Biochemist: The target's only tryptophan lies in a loop beside a largely helical site. The target is a RidA family protein from Eubacteriales: MKHTYYKSTTSSSPLSAAVKAGETLYLSGQLGISPETGKIVSHDAGEQTVQVLKNMEDVLTQAGYSFEDVVKTMIFVADRGDMPAVNNAYSSVWGEDKPARSAVQVVFPNPAVKVEIEAIAVKQTAD

The starting binder is a nanobody, numbered sequentially: DVQLQASGGGSVQAGGSLRLSCVASQNILDFISMGWYRQVPGSQRERVALIGPRHTSYAGSVEGRFTISRDNAKNSIYLQMNNLKPEDSAVYYCRAILLGNYWGQGTQVTVSS

Folding the sequences together gives this model.
């Protein structure tokens, strides 16, 4: 069975935006970059997180998935002090059943980046 | 804060069509996610269709029959439902996400044999 590779619209790096293998979708980390401008949307981590989530939603939707299918996330932040703002935006896309998660503080290659989120989604059996 | 007004439900015979509308109180381009969900009494709400800036997706049970669309100038999304079946009978809700999870009030769709 061949994998499906979803091309990135915001990055020229050697990556796919997502790869579907069987019922599992592996999403590359998303940054708070506007696909319209190609730029980080704000110096604010909360606002960057909203854009990260918009970019994730676009990739999920393209592949036929939604946030309800996400079972695992990894959050990278530049500053642990930003976690409350990141959590506020992040939590808005799920109801009671949130995915498994790790969150860590890192140094990003681009110093304007405050947050990056990657995810794994598994298609729920709906048929 | 965010308000969603859904409309367009009604009764129709199998094979018929209906068009649902959802008007948001703010610019829909600001939302992280928008879409339509439906619920039969005693069941959880199920995803019907999602719309993003460049892509749409559908539940397998409605793919090919339903079309989600938007009109940014009217802050609205729509669900065109064609070839309706009795199993499509449900209360339909529009949903939006932006720093909160917002639902419109439901609009009943009833499809008779």
């Amino acid at each position: 069975m061949k994998h499906t590779y979803y091309k990135s619209t915001t990055s020229s790096s050697p990556l796919s935006a997502a790869v579907k293998a069987g019922e599992t979708l592996y999403l590359s980390g998303q940054l708070g970059i506007s696909p319209e401008t190609g730029k980080i949307v704000s110096h604010d981590a909360g606002e960057q997180t909203v854009q990260v989530l918009k970019n994730m939603e676009d990739v999920l939707t393209q592949a036929g998935y939604s946030f309800e299918d996400v079972v695992k996330t990894m959050i990278f932040v530049a500053d642990r002090g930003d976690m409350p703002a990141v959590n506020n935006a992040y939590s808005s896309v799920w109801g009671e059943d949130k995915p498994a998660r790790s969150a860590v503080q890192v140094v990003f290659p681009n110093p304007a980046v405050k947050v990056e989120i990657e995810a794994i989604a598994v298609k729920q059996t709906a048929d | 804060d965010v308000q969603l007004q859904a409309s367009g439900g009604g009764s129709v015979q199998a094979g018929g069509s209906l068009r649902l509308s959802c008007v948001a109180s703010q610019n829909i381009l600001d939302f992280i996610s928008m879409g339509w969900y439906r619920q039969v009494p005693g069941s959880q709400r199920e995803r019907v269709a999602l719309i993003g800036p460049r892509h749409t997706s559908y539940a397998g049970s409605v793919e090919g029959r339903f079309t989600i669309s938007r009109d940014n100038a009217k802050n609205s999304i729509y669900l065109q439902m064609n070839n309706l079946k009795p199993e499509d009978s449900a209360v339909y809700y529009c949903r939006a996400i932006l720093l909160g999870n917002y639902w419109g009030q439901g609009t009943q769709v009833t499809v008779s044999s």

Structural biologist: All structures and binding changes here are computed from modelled interfaces, not measured. Each variant is compared with the baseline, the best design so far.

Biochemist: What about I51L in CDR2 with G100W in CDR3?

Structural biologist: Predicted binding is greatly reduced. The original residues only graze target E57 and S92, yet the variant has no reliable pose. Tryptophan may be too bulky, but neither replacement is isolated.

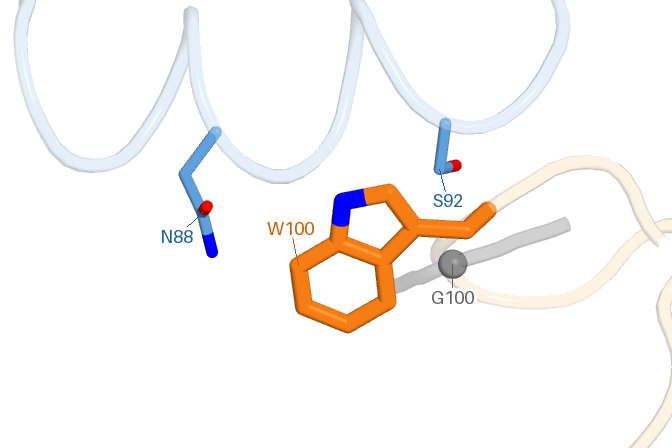
G100W near target N88 and S92, with the old side chain gray, the new orange and target residues blue. Only one of the repeated predictions is pictured each time, with dashes for its possible hydrogen bonds; a bond that most other predictions lack is treated as absent in the text.

Biochemist: And I32K in CDR1 with R54Y in CDR2?

Structural biologist: Predicted affinity decreases. Lysine gives up I32's packing on target V50, L53, K54, F67 and V93, a mostly nonpolar patch probably unsuited to charge. Tyrosine packs on target D58 but cannot keep arginine's salt bridge to it, and the pose shifts.

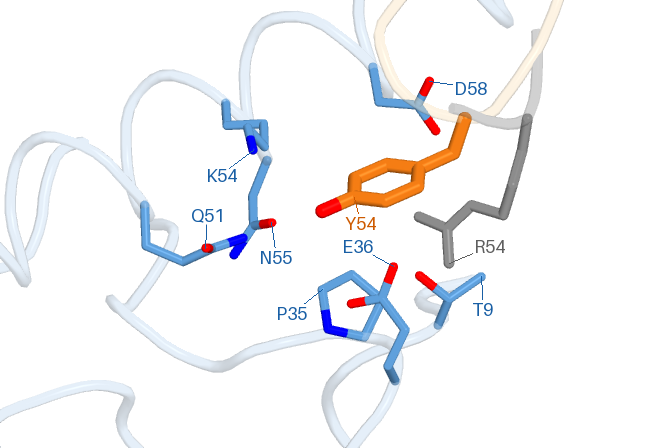
R54Y near target P35, E36, K54 and D58.

Biochemist: What does S57N do in CDR2?

Structural biologist: Predicted binding is essentially unchanged. Asparagine keeps serine's packing on target T61, reaches G64 and hydrogen-bonds to the Y65 backbone, perhaps only repaying the cost of shedding water. S57 stays.

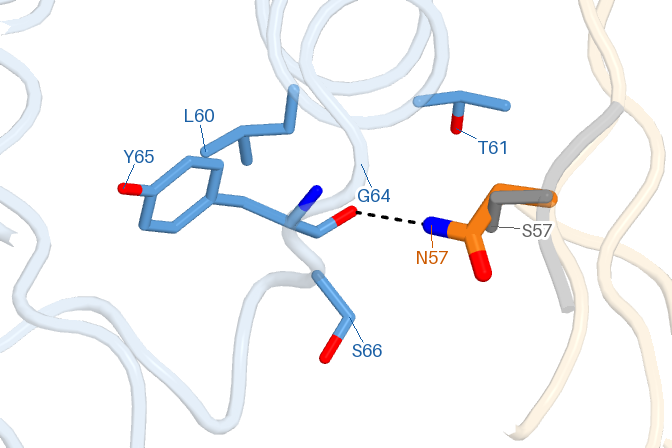
S57N near target T61, G64 and Y65.

Biochemist: And N101Q in CDR3?

Structural biologist: Predicted binding is improved, making this the baseline. Asparagine hardly reaches target S92, whereas glutamine hydrogen-bonds to the backbone of S92 and W94. One extra methylene apparently brings the amide within range.

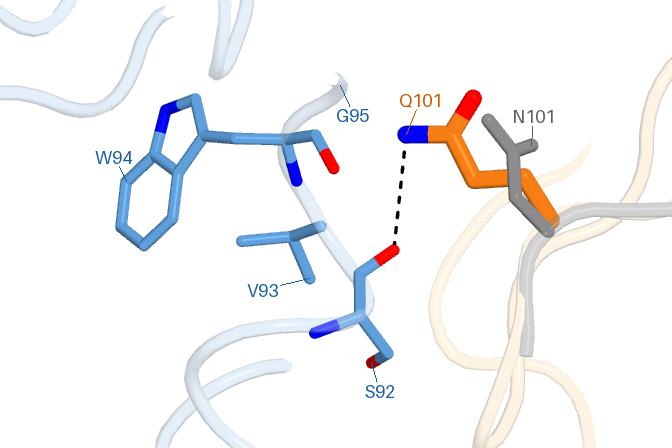
N101Q near target S92 and W94.

Biochemist: How about T56S with S57I in CDR2?

Structural biologist: Predicted affinity increases greatly, and both are carried forward. Position 56 loses its faint touch on target T61, while isoleucine extends serine's packing from T61 to G64. Binder R54 gains a hydrogen bond to target Q62, though some packing elsewhere goes. Nonpolar burial may help, but the credit belongs to the pair.

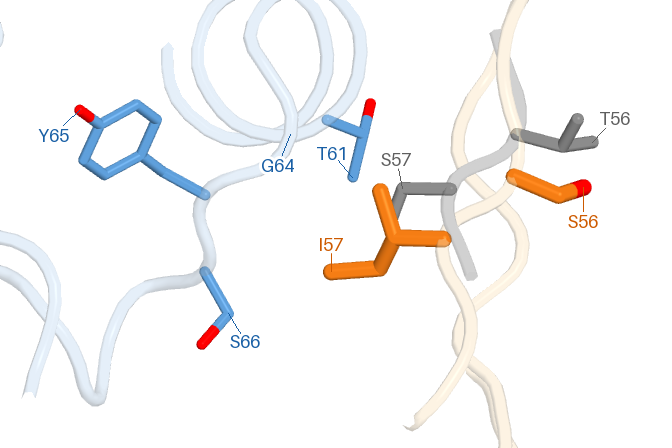
T56S and S57I near target T61 and G64.

Biochemist: What happens with L99P in CDR3?

Structural biologist: It is predicted to be damaging. Proline keeps leucine's packing on target A89 and adds V50, but neighbouring binder L98 loses its backbone hydrogen bond to target S92. The rigid ring may distort the loop.

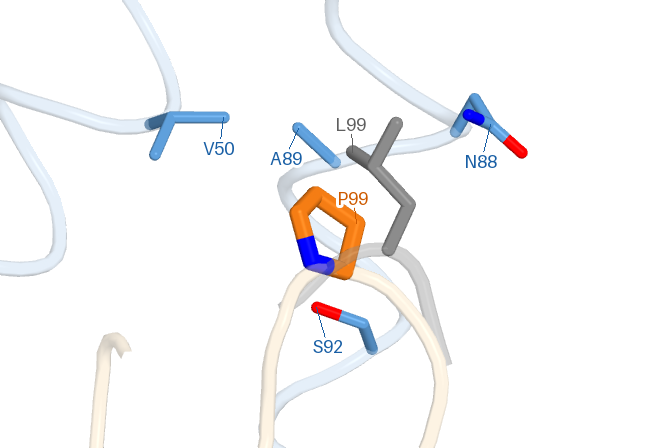
L99P near target V50 and A89.

Biochemist: And G52R with R54S in CDR2?

Structural biologist: That variant is far less likely to bind, by the model. Glycine only brushes target E57 and T61; arginine there forms salt bridges with E57 and D58. However, serine forfeits R54's links to target D58 and Q62, and binder D30 loses its backbone bond to target K54. Relocating the charge evidently does not compensate.

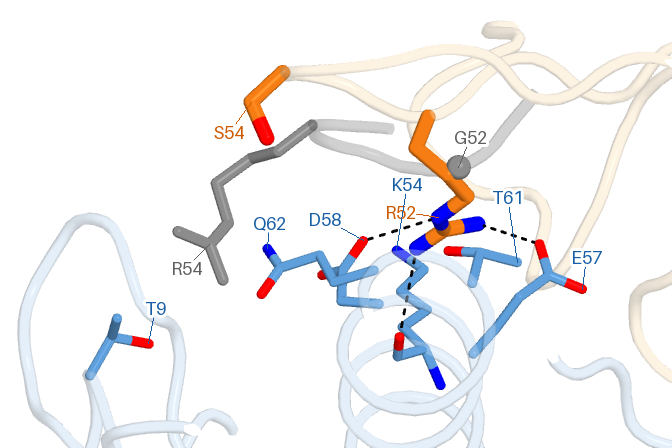
G52R and R54S near target E57, D58 and Q62.

Biochemist: What about G52E alone?

Structural biologist: Predicted binding is sharply reduced, with no dependable pose. Glutamate would put bulk and negative charge where glycine sits near target E57, so crowding and repulsion are both plausible.

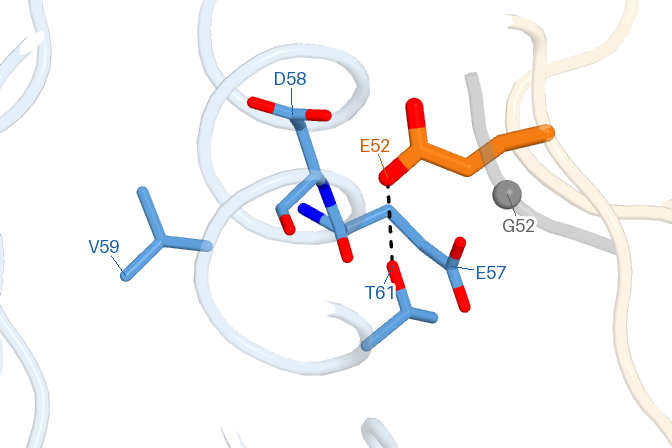
G52E near target E57, D58 and T61.

Biochemist: And F31Y with I32L in CDR1?

Structural biologist: Predicted affinity decreases steeply. Tyrosine loses F31's slight touch on target K54. Leucine packs on target L53 and K54 but abandons I32's contacts with V50 and V93, while binder L29 and D30 lose their backbone bonds to K54. Branching may matter here, though the replacements are not separated.

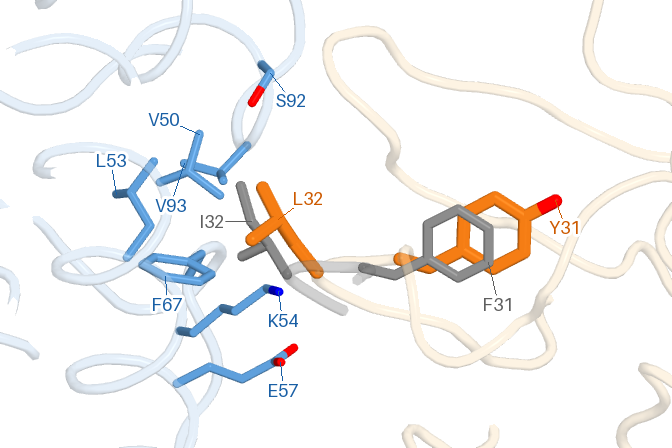
F31Y and I32L near target V50, L53, K54 and V93.

Biochemist: How does G52L in CDR2 fare with L98Y in CDR3?

Structural biologist: The pair is predicted to be very damaging. Leucine packs on target E57 and T61, which glycine only skims, but tyrosine loses L98's backbone bond to target S92. Binder P53 also leaves target D58, suggesting that bulk at 52 displaces CDR2.

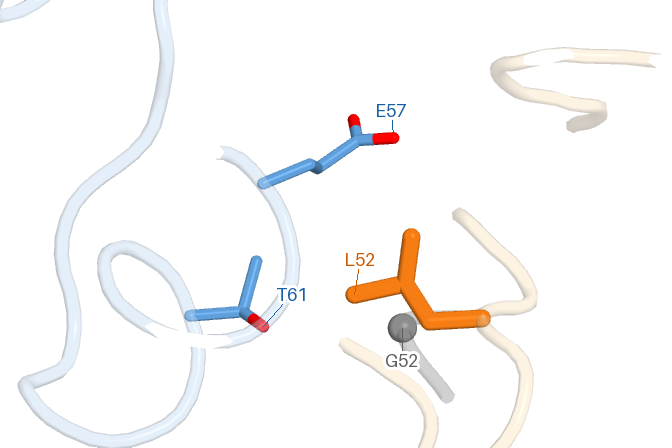
G52L near target E57 and T61.

Biochemist: And P53V in CDR2?

Structural biologist: Predicted binding is reduced. Proline packs on target D58, which valine scarcely meets, and binder S33 and R54 lose hydrogen bonds to target E57 and Q62. Proline probably holds the loop in shape.

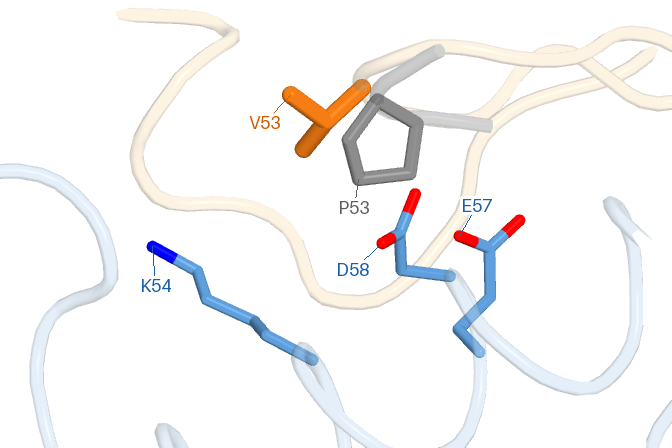
P53V near target E57 and D58.

Biochemist: What about I32N with S33K in CDR1?

Structural biologist: By the model, it is much less likely to bind, and no convincing pose emerges. The replacements remove I32's nonpolar side chain from target V50, L53 and V93, and the S33 hydroxyl from target E57. Lysine could pair with that glutamate but may be too long.

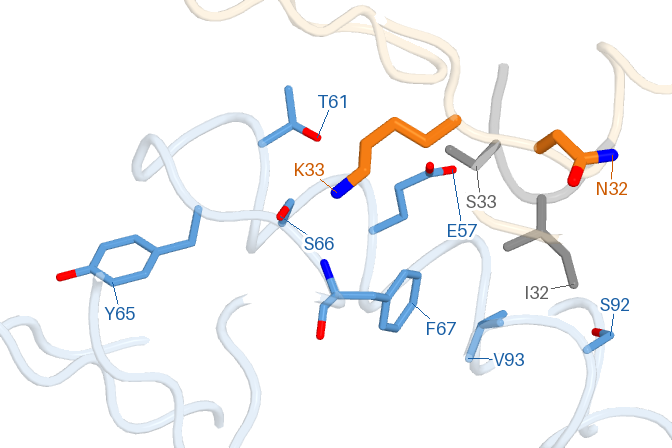
I32N and S33K near target E57, F67 and V93.

Biochemist: And I51V in CDR2?

Structural biologist: It is predicted to be tolerated, without displacing the baseline. Both side chains make only glancing contact with target E57, so the missing methyl probably matters little.

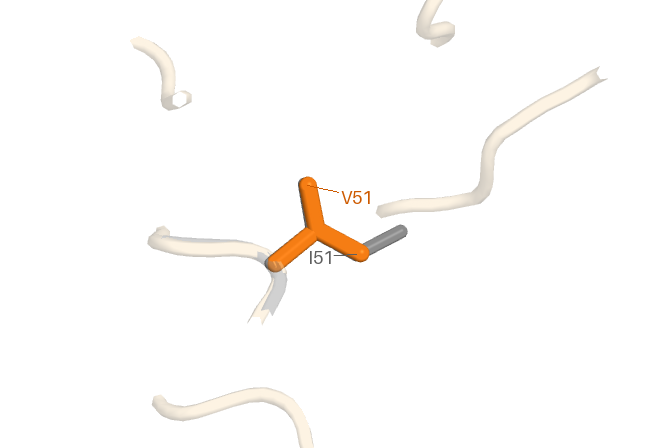
I51V, with no target residue close enough to be drawn.

Biochemist: What about S33L in CDR1 with I97L in CDR3?

Structural biologist: Predicted affinity decreases greatly. Leucine 33 packs on target E57 but cannot keep serine's hydrogen bond. Leucine 97 retains target V93 but lets go of S92, as does binder Q101. Either replacement could be responsible.

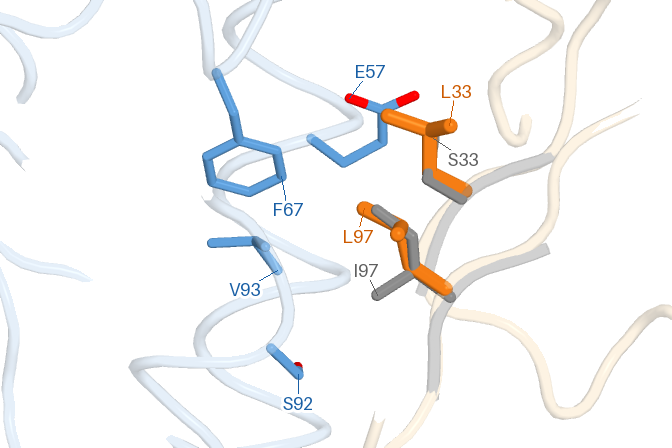
S33L and I97L near target E57, S92 and V93.

Biochemist: And L98N in CDR3?

Structural biologist: Predicted binding is strongly reduced. The backbone bond to target S92 disappears, as do bonds from binder D30 and R54 to target K54 and Q62, despite binder R95 gaining a salt bridge to target E68. Leucine's side chain may position the loop.

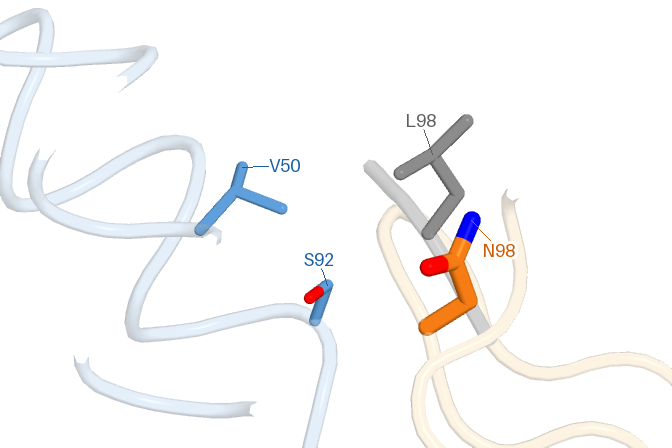
L98N near target V50 and S92.

Biochemist: How about L29V in CDR1 with L99G in CDR3?

Structural biologist: The variant is less likely to bind, by the model. Valine preserves L29's backbone bond to target K54. Glycine loses L99's packing on target A89, and binder L98 loses its bond to target S92, so a looser CDR3 is a plausible cause.

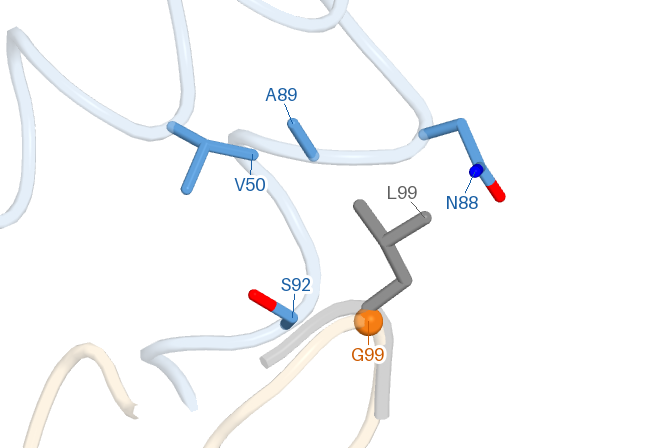
L99G near target A89 and S92.

Biochemist: And F31H in CDR1 with I57L in CDR2?

Structural biologist: Together they are predicted to be highly damaging. Histidine grazes target K54 as phenylalanine does, and leucine packs on target T61 and G64 like isoleucine. Binder R54 loses its bond to target Q62, but the contacts do not explain so large a drop.

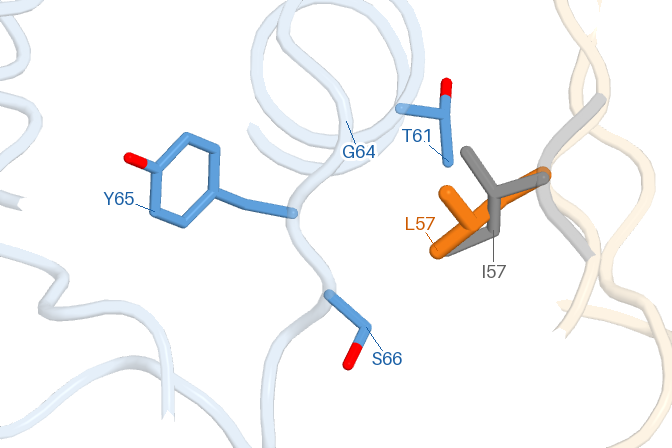
I57L near target T61 and G64.

Biochemist: What does I57R do in CDR2?

Structural biologist: Predicted affinity decreases sharply. Arginine keeps isoleucine's packing partners and adds hydrogen bonds to the target backbone at G64 and Y65, but approaches positively charged target K123. Binder R54 also loses its salt bridge to target D58 and its bond to Q62. Repulsion and those losses probably outweigh the gains.

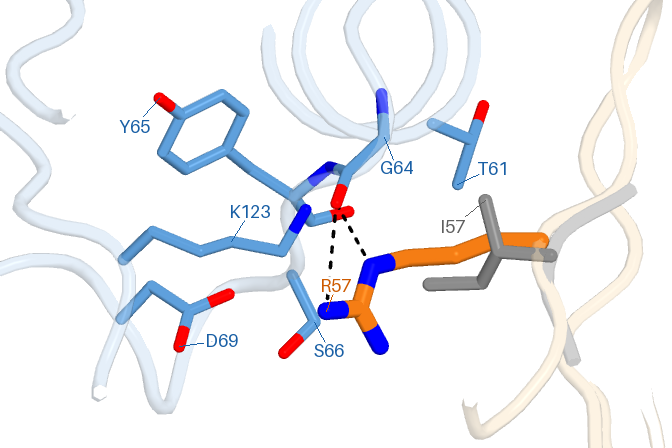
I57R near target G64, Y65 and K123.

Biochemist: Which design is best overall?

Structural biologist: The one carrying T56S, S57I and N101Q, with a confidently modelled interface and predicted binding greatly improved over the start: DVQLQASGGGSVQAGGSLRLSCVASQNILDFISMGWYRQVPGSQRERVALIGPRHSIYAGSVEGRFTISRDNAKNSIYLQMNNLKPEDSAVYYCRAILLGQYWGQGTQVTVSS

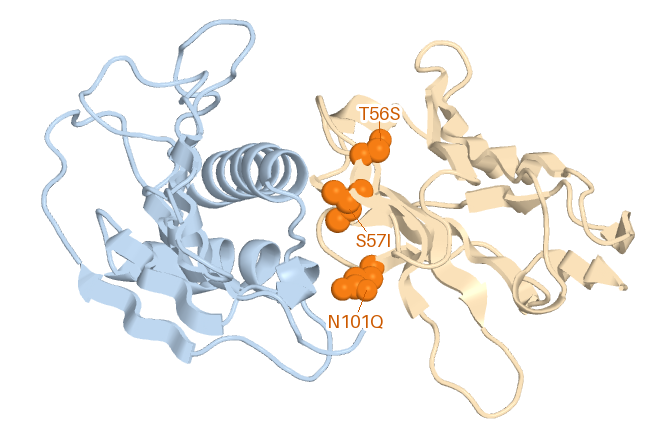
The final complex, target pale blue and binder pale orange, with side chains that differ from the start as orange spheres.

Biochemist: So what does this target want from a binder?

Structural biologist: The predictions favor nonpolar packing flanked by well-placed polar bonds. In CDR1, that means isoleucine at 32 on target V50, L53 and V93, serine at 33 for target E57, and backbone bonds from 29 and 30 to target K54. Framework Y37 and R47 engage target E68.

In CDR2, they favor glycine at 52, proline at 53, arginine at 54 for target D58 and Q62, and isoleucine at 57, alongside S56, covering target T61 and G64. In CDR3, they favor I97, L98 and L99 along target A89, S92 and V93, with glutamine at 101 reaching the backbone of target S92 and W94.

They disfavor side chains at 52, polar residues at 32, positive charge near target K123, and replacements that break L98's backbone bond, although the evidence at 32 comes only from paired replacements. Added contacts bring no predicted gain in several variants that also disturb neighbouring bonds.